The target was Protein DA1 from an unclassified Amycolatopsis.

Target sequence: MRVNGAALLALRGGLSCASHRESVTCAFCEHRVRVRPATWCDLGSGVLRCELCAHDAVDLQRQVAPVLGRVRQSLARRGLALRQPAKVRLVPPHELLEFGRGQGHALGATTIRYRQDEPGRVADIRIVAGLPVELFYGVAAHEFGHAWLAQRRHGRLRPEIAEGLSEALAYGVLRDLETPLAAQIRERMKINPDPVYGAGFRLVRDAILRFGLSGVLDSLVRAGELPGRLLA

Starting minibinder sequence: MSKYSKEARKLLKETEELIKRGASLEELEKQEKKVRAFYSKMDKDAPDEFDEEDFDLIKEVFDKLEDALDEVRRKKKRQ

Computed backbone of the complex, before any changes:
């Protein structure tokens, strides 16, 4: 018995700006210019990357494995080791655009085959090709959050909890990086106005501060809720 | 070429042989523990030596084991 599903996951830091039709913006660092420089790359579907974000970008599938090793190790130190490997594929932006509608672009997705009365199995993880390495770290950590949850419980969580945990993990991995871009991404996550990704991040972050990450993880696996809700 | 490639291929072959001969639930569960212990050690001790092909091999082993375990468990529930 198998259930195919997809979880849409995105780090949204104002990648779409409807207020400035006359200017162009780097999708990743949000640098804005009036005229697109020749050094900027169009990754497809209007996703523009400036030359600074290109410097250490993850463009090719062969670059993925070493970067993922560091993400997996960082998450394992936080108590999140996957029970089984999850394959990560680089994809063009257009494969994920429908999942980012209205909020900007989706940068990653985790495909889960759900089973009745058993934990799900992760079919694959897709991440947009061409991300600067810092953003790749964050997106991969976010998608591994969904993979980790799927491998340890059956049934779905409320979107703000599932996305909030995944965002909190991305934030933690990004804290390990000491670059201006990593700091900028973390700040955008903290102030994200989205009711699921932004508010969800703050909700789960506050629960982690009160109960510890392991306390939150145990509660989500056992009961599908943040700790303390039943005791209030 | 990695030091893990040989063991990953051995685990795949062992798993395929268990499935082919219709191994018991206990035998399949023992194999799953063995494969999980190998994966955990590989991931912990040598994350920088991770090879995408080794990763794919171990994922294939897990997929085959989980399918076999699901089938055996399904049959026992029907008894």
């Amino acid at each position: 018995m198998r259930v195919n599903g997809a979880a849409l996951l995105a780090l949204r830091g104002g990648l779409s700006c409807a207020s400035h039709r006359e200017s162009v913006t780097c999708a990743f660092c949000e640098h804005r210019v009036r005229v697109r420089p020749a050094t900027w790359c169009d990754l497809g579907s209007g996703v523009l990357r400036c030359e600074l974000c290109a410097h250490d970008a993850v463009d090719l599938q062969r670059q993925v494995a070493p970067v993922l090793g560091r993400v997996r190790q960082s998450l394992a130190r936080r108590g999140l080791a996957l029970r089984q490997p999850a394959k990560v594929r680089l994809v063009p932006p257009h494969e994920l655009l429908e999942f980012g509608r209205g909020q900007g672009h989706a940068l990653g997705a985790t495909t889960i085959r759900y089973r009745q009365d058993e934990p799900g199995r992760v079919a694959d993880i897709r991440i947009v090709a061409g991300l600067p390495v810092e953003l790749f770290y964050g997106v991969a950590a976010h998608e591994f959050g969904h993979a980790w949850l799927a491998q340890r419980r059956h049934g779905r969580l409320r979107p703000e909890i599932a996305e909030g945990l995944s965002e909190a993990l991305a934030y933690g991995v990004l804290r390990d990086l000491e670059t201006p871009l990593a700091a900028q991404i973390r700040e955008r996550m903290k102030i994200n106005p989205d009711p699921v990704y932004g508010a969800g991040f703050r909700l789960v972050r506050d629960a982690i501060l009160r109960f510890g990450l392991s306390g939150v993880l145990d509660s989500l696996v056992r009961a599908g809720e943040l700790p303390g809700r039943l005791l209030a | 070429m990695s030091k893990y490639s040989k063991e990953a291929r051995k685990l795949l072959k062992e798993t395929e042989e268990l499935i082919k001969r219709g191994a018991s639930l206990e035998e399949l569960e023992k194999q799953e523990k063995k494969v999980r212990a190998f994966y955990s050690k590989m991931d912990k001790d040598a994350p920088d030596e991770f090879d995408e092909e080794d990763f794919d091999l171990i994922k294939e082993v897990f997929d085959k084991l989980e399918d076999a375990l699901d089938e055996v468990r399904r049959k026992k529930k029907r008894q």

Every statement about binding here was inferred from predicted structures, with nothing measured in the lab.

The first step, R36->H, was predicted to be tolerated, and the starting design remained the template. R36, in the binder's second helix, had hydrogen-bonded to the backbone of the target's R83 while bringing two positive charges close together. Histidine simply rested against R83, so the lost bond and the eased repulsion may have cancelled out.

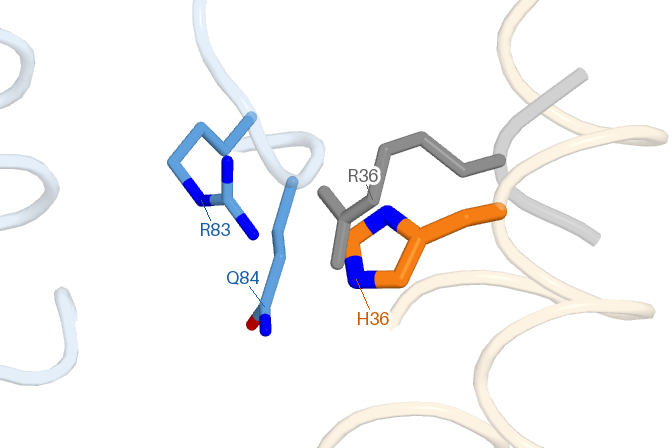
R36->H beside the target's R83 and Q84, with the old side chain in gray, the new one in orange and target residues in blue. Each close-up shows one of several predicted models, with close polar atoms joined by dashes; the text counts only contacts that most of the models share.

F55->I, in the binder's third helix, had a neutral predicted effect and was not kept. Phenylalanine had touched both R72 and P85 of the target, whereas the smaller isoleucine reached only P85. Keeping a nonpolar contact with that proline was apparently enough to hold steady.

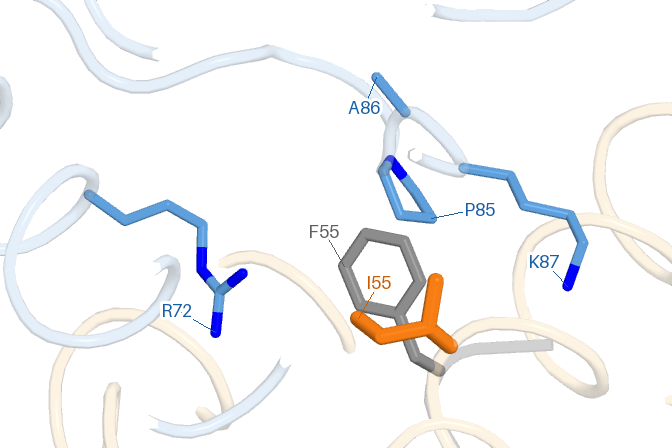
F55->I with the target's R72, P85, A86 and K87.

K33->E + E66->L was predicted to leave binding about the same, so the template stood. Binder position 33 had no lasting target contact either way. E66, in the third helix, had hydrogen-bonded to the target's Q84, formed a salt bridge with R115 and leaned on R121. Leucine lay against Q84 and R121, with a backbone hydrogen bond to the latter. The binder's D67 picked up R115 and its D70 picked up R121, perhaps covering for the missing acid.

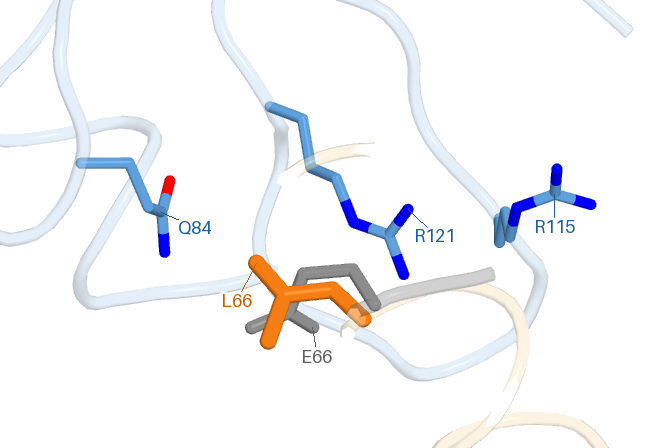
E66->L among the target's Q84, R115 and R121.

D67->S was predicted to be severely damaging and was discarded. This third-helix aspartate had formed a salt bridge with R121, on a target strand. With serine, the binder could no longer be placed reliably, suggesting that a small neutral side chain could not replace the charge.

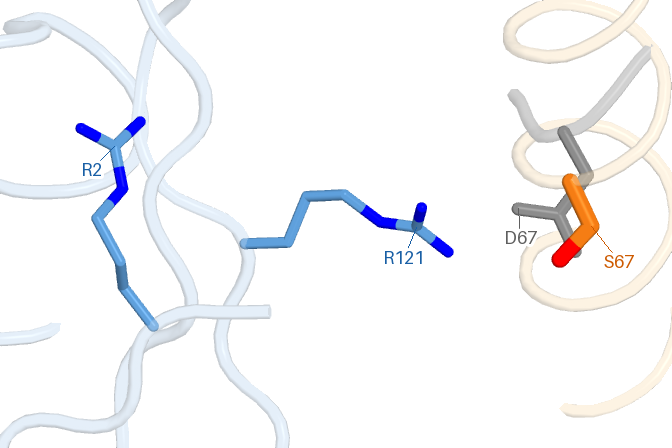
D67->S near the target's R2 and R121.

D56->K + F62->E + D67->A was predicted to bind far worse and was also dropped. No dependable binding arrangement emerged. The mutations reversed a charge that had paired with the target's K87, replaced a ring lying against its Q84 and P85 with an acid, and removed the aspartate facing its R121. Their shares of the loss could not be separated.

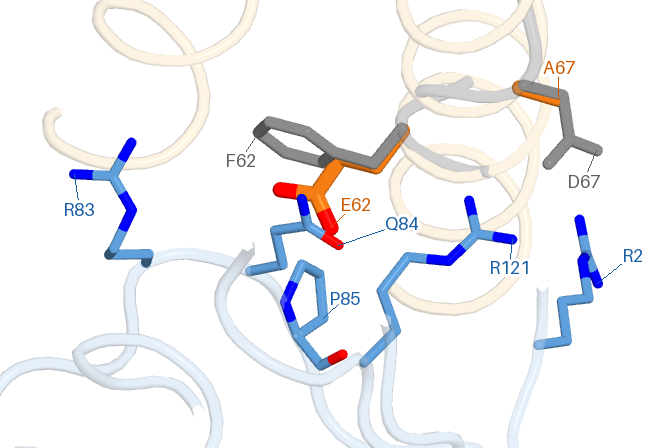
F62->E and D67->A laid onto the earlier design's pose, with the target's R2, R83, Q84, P85 and R121.

For D48->P, the predicted effect was positive, and the variant became the template. The aspartate, in the loop before the binder's third helix, had made no persistent target contact. Proline brushed P66, G69, R70 and Q73 on a target helix, and the binder's Y39 gained a hydrogen bond to the backbone of the target's L82. Since proline restricts backbone motion, it may have steadied the loop in a useful shape.

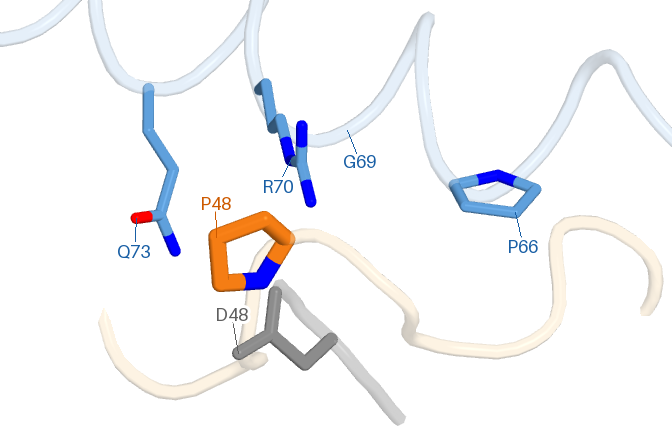
D48->P alongside the target's P66, G69, R70 and Q73.

F62->Y was predicted to diminish binding sharply and was rejected. Phenylalanine had sat against Q84 and P85 in a target loop, and adding just a hydroxyl left the binder's position uncertain. The site may lack either the room or a hydrogen-bonding partner for that group.

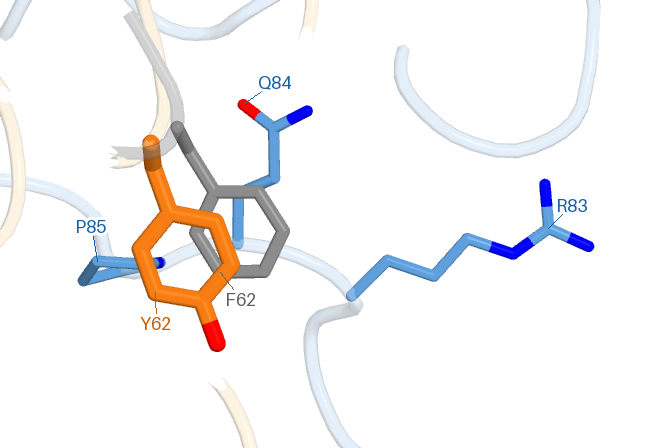
F62->Y next to the target's R83, Q84 and P85.

The same substitution at another site, F55->Y, was predicted to boost binding and joined the template. Tyrosine touched the target's R72 and P85 just as phenylalanine had, so the contacts did not explain the gain.

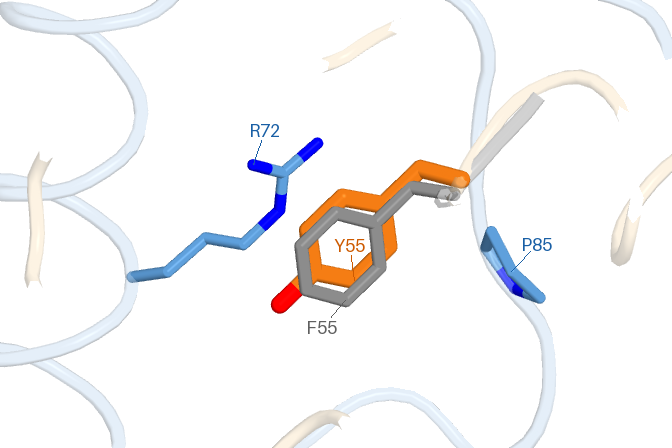
F55->Y with the target's R72 and P85.

With F62->L, the binder was predicted to bind much worse, and the template kept its phenylalanine. Leucine preserved the nonpolar character but gave no trustworthy model of the complex. Taken with the tyrosine result, this suggested that the surface at the target's Q84 and P85 suited the particular size and flat shape of a plain phenyl ring.

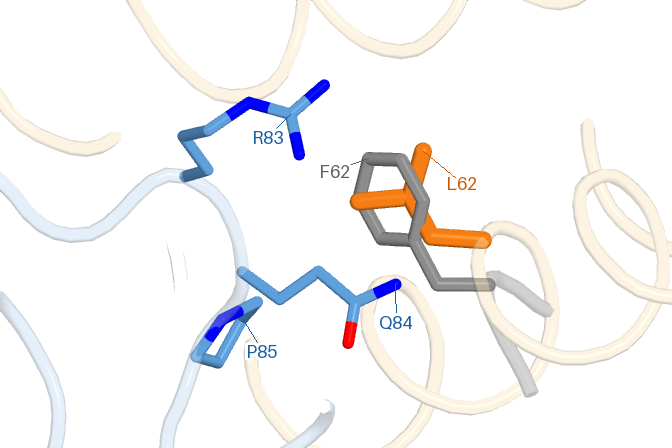
F62->L next to the target's R83, Q84 and P85.

The predicted effect of D70->Q was negative, so it was set aside. In the template, this third-helix aspartate formed salt bridges with the target's R115 and R121, though it also sat near the like-charged E118. Glutamine touched and hydrogen-bonded to R115 alone. Attraction to the arginines seemed to be worth more than relief from the nearby acid.

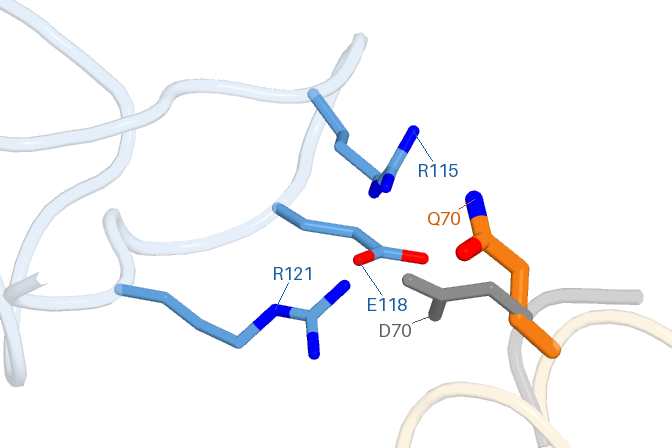
D70->Q among the target's R115, E118 and R121.

I58->V + R73->K + R74->K, all in the third helix, was predicted to be advantageous, and all three were carried forward. Valine kept isoleucine's contact with the target's P85. Neither arginine had engaged the target consistently, but the new K73 formed a salt bridge with its E118, while K74 stayed uninvolved. The binder's D63 also gained a backbone hydrogen bond with the target's R121. The new charge pair was a plausible contributor, although no mutation was tested alone.

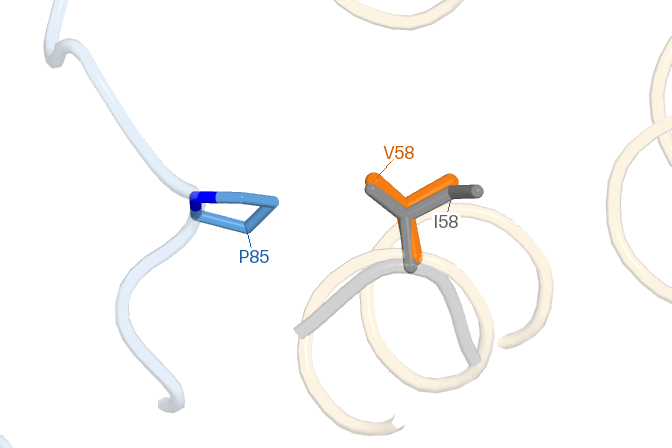
I58->V beside the target's P85.

The reversion P48->D was predicted to diminish binding, and proline stayed. By now P48 nestled against the target's R70 and Q73, contacts that aspartate did not maintain. The binder's E52 also lost its salt bridge with the target's R72, consistent with proline helping to position the start of the third helix.

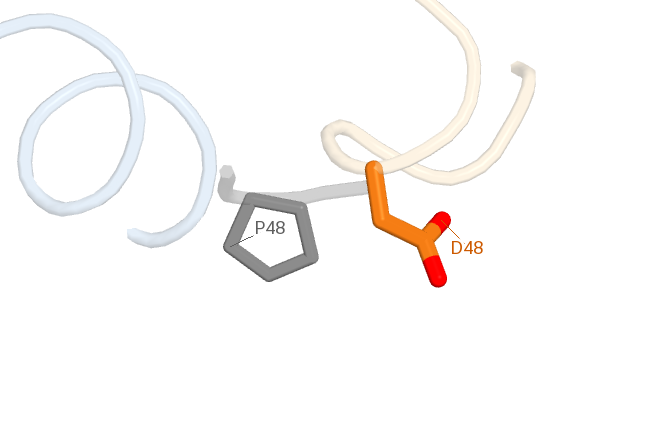
P48->D with the old binder laid onto the new pose, where no target residue is close enough to be drawn.

E52->H + K59->R + D67->G was predicted to be highly damaging and was not adopted. Histidine gave up E52's salt bridge with the target's R72, but stayed against A65 and hydrogen-bonded to its backbone. Arginine lay along the target's P85, A86 and K87 as lysine had. Glycine, which also tends to destabilize helices, only grazed the target's R121 where D67 had formed a salt bridge. The earlier serine result made losing D67 a likely cause, without clearing the other mutations.

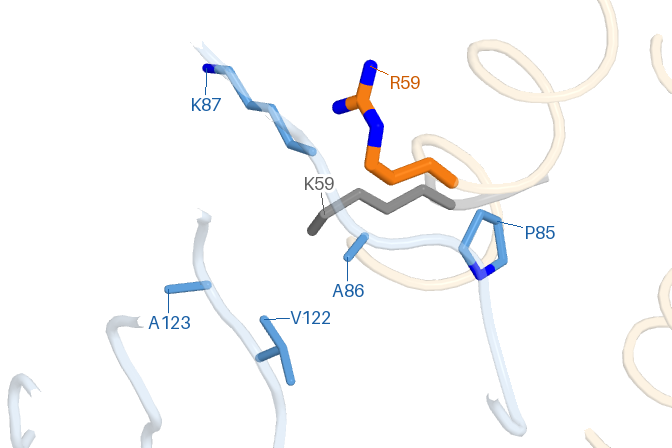
K59->R with the target's P85, A86, K87, V122 and A123.

E66->R had a strongly negative predicted effect, leaving the template unchanged. Arginine reached the target's E118 for a salt bridge, but gave up glutamate's bonds to Q84 and R115 and put a positive charge beside R115 and R121. The binder's D63 and D70 each lost a bond with R121 too. Because leucine had been tolerated here in a double mutant, repulsion seemed a better explanation than loss of the acid alone.

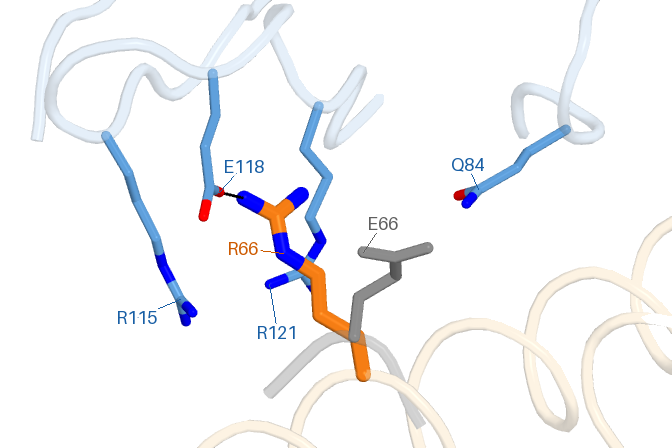
E66->R among the target's Q84, R115, E118 and R121.

R36->H + E49->D was predicted to bind better, and both mutations entered the template. This time histidine rested against the target's R83 and also kept the hydrogen bond to its backbone, without arginine's charge repulsion. In the binder's loop, E49 had only skimmed the target's P66, and the shorter aspartate made no regular contact. R36->H alone had been neutral in the starting design, so the gain could have come from E49->D, the pairing or the changed template.

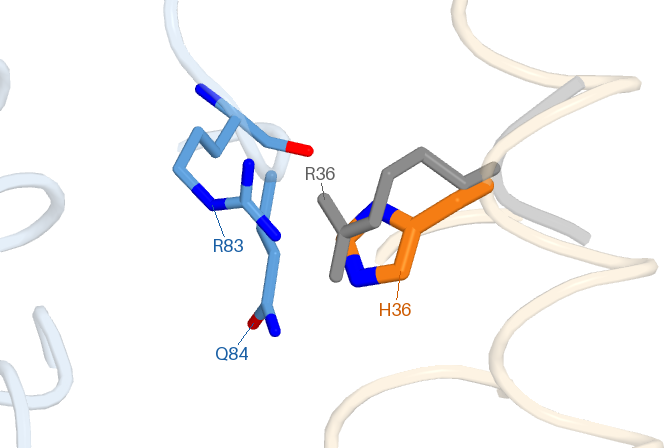
R36->H beside the target's R83 and Q84.

That template was the best design overall, predicted to bind far better than the start and with a confidently modelled interface. It carried R36->H + D48->P + E49->D + F55->Y + I58->V + R73->K + R74->K.

Final sequence: MSKYSKEARKLLKETEELIKRGASLEELEKQEKKVHAFYSKMDKDAPPDFDEEDYDLVKEVFDKLEDALDEVKKKKKRQ

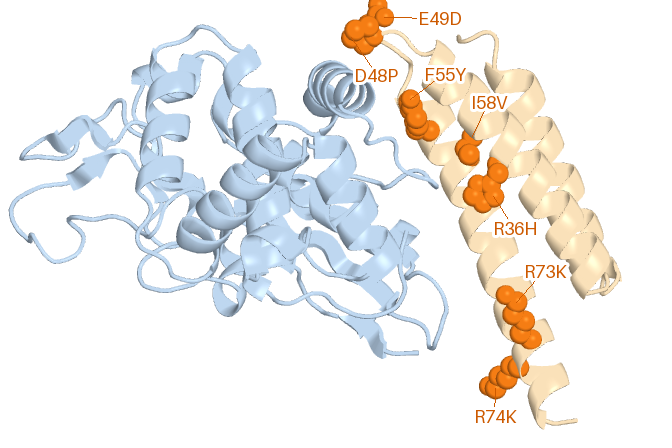
The whole final complex, with the target in pale blue, the binder in pale orange and side chains that differ from the start as orange spheres.

For this target, the predictions favor a binder that covers the loop from R83 to K87 with closely fitting side chains. Phenylalanine at binder position 62 was central, supported by Y39, V58 and K59, with H36 against the target's R83. Tyrosine was preferred at binder position 55, across the target's R72 and P85. Along the target's helix, the predictions favor proline at binder position 48, and the best design also paired its E52 with the target's R72.

They also favor an acidic face opposite the target's R113, R115 and R121, supplied by the binder's D63, E66, D67 and D70, with D67 the most sensitive to losing its charge. A lysine at binder position 73 can meet the target's E118, though its own benefit was never isolated. The changes to avoid are neutralizing the binder's D67 or D70, putting a positive charge at its position 66, returning its P48 to aspartate, and replacing its F62, even with a close relative such as tyrosine or leucine.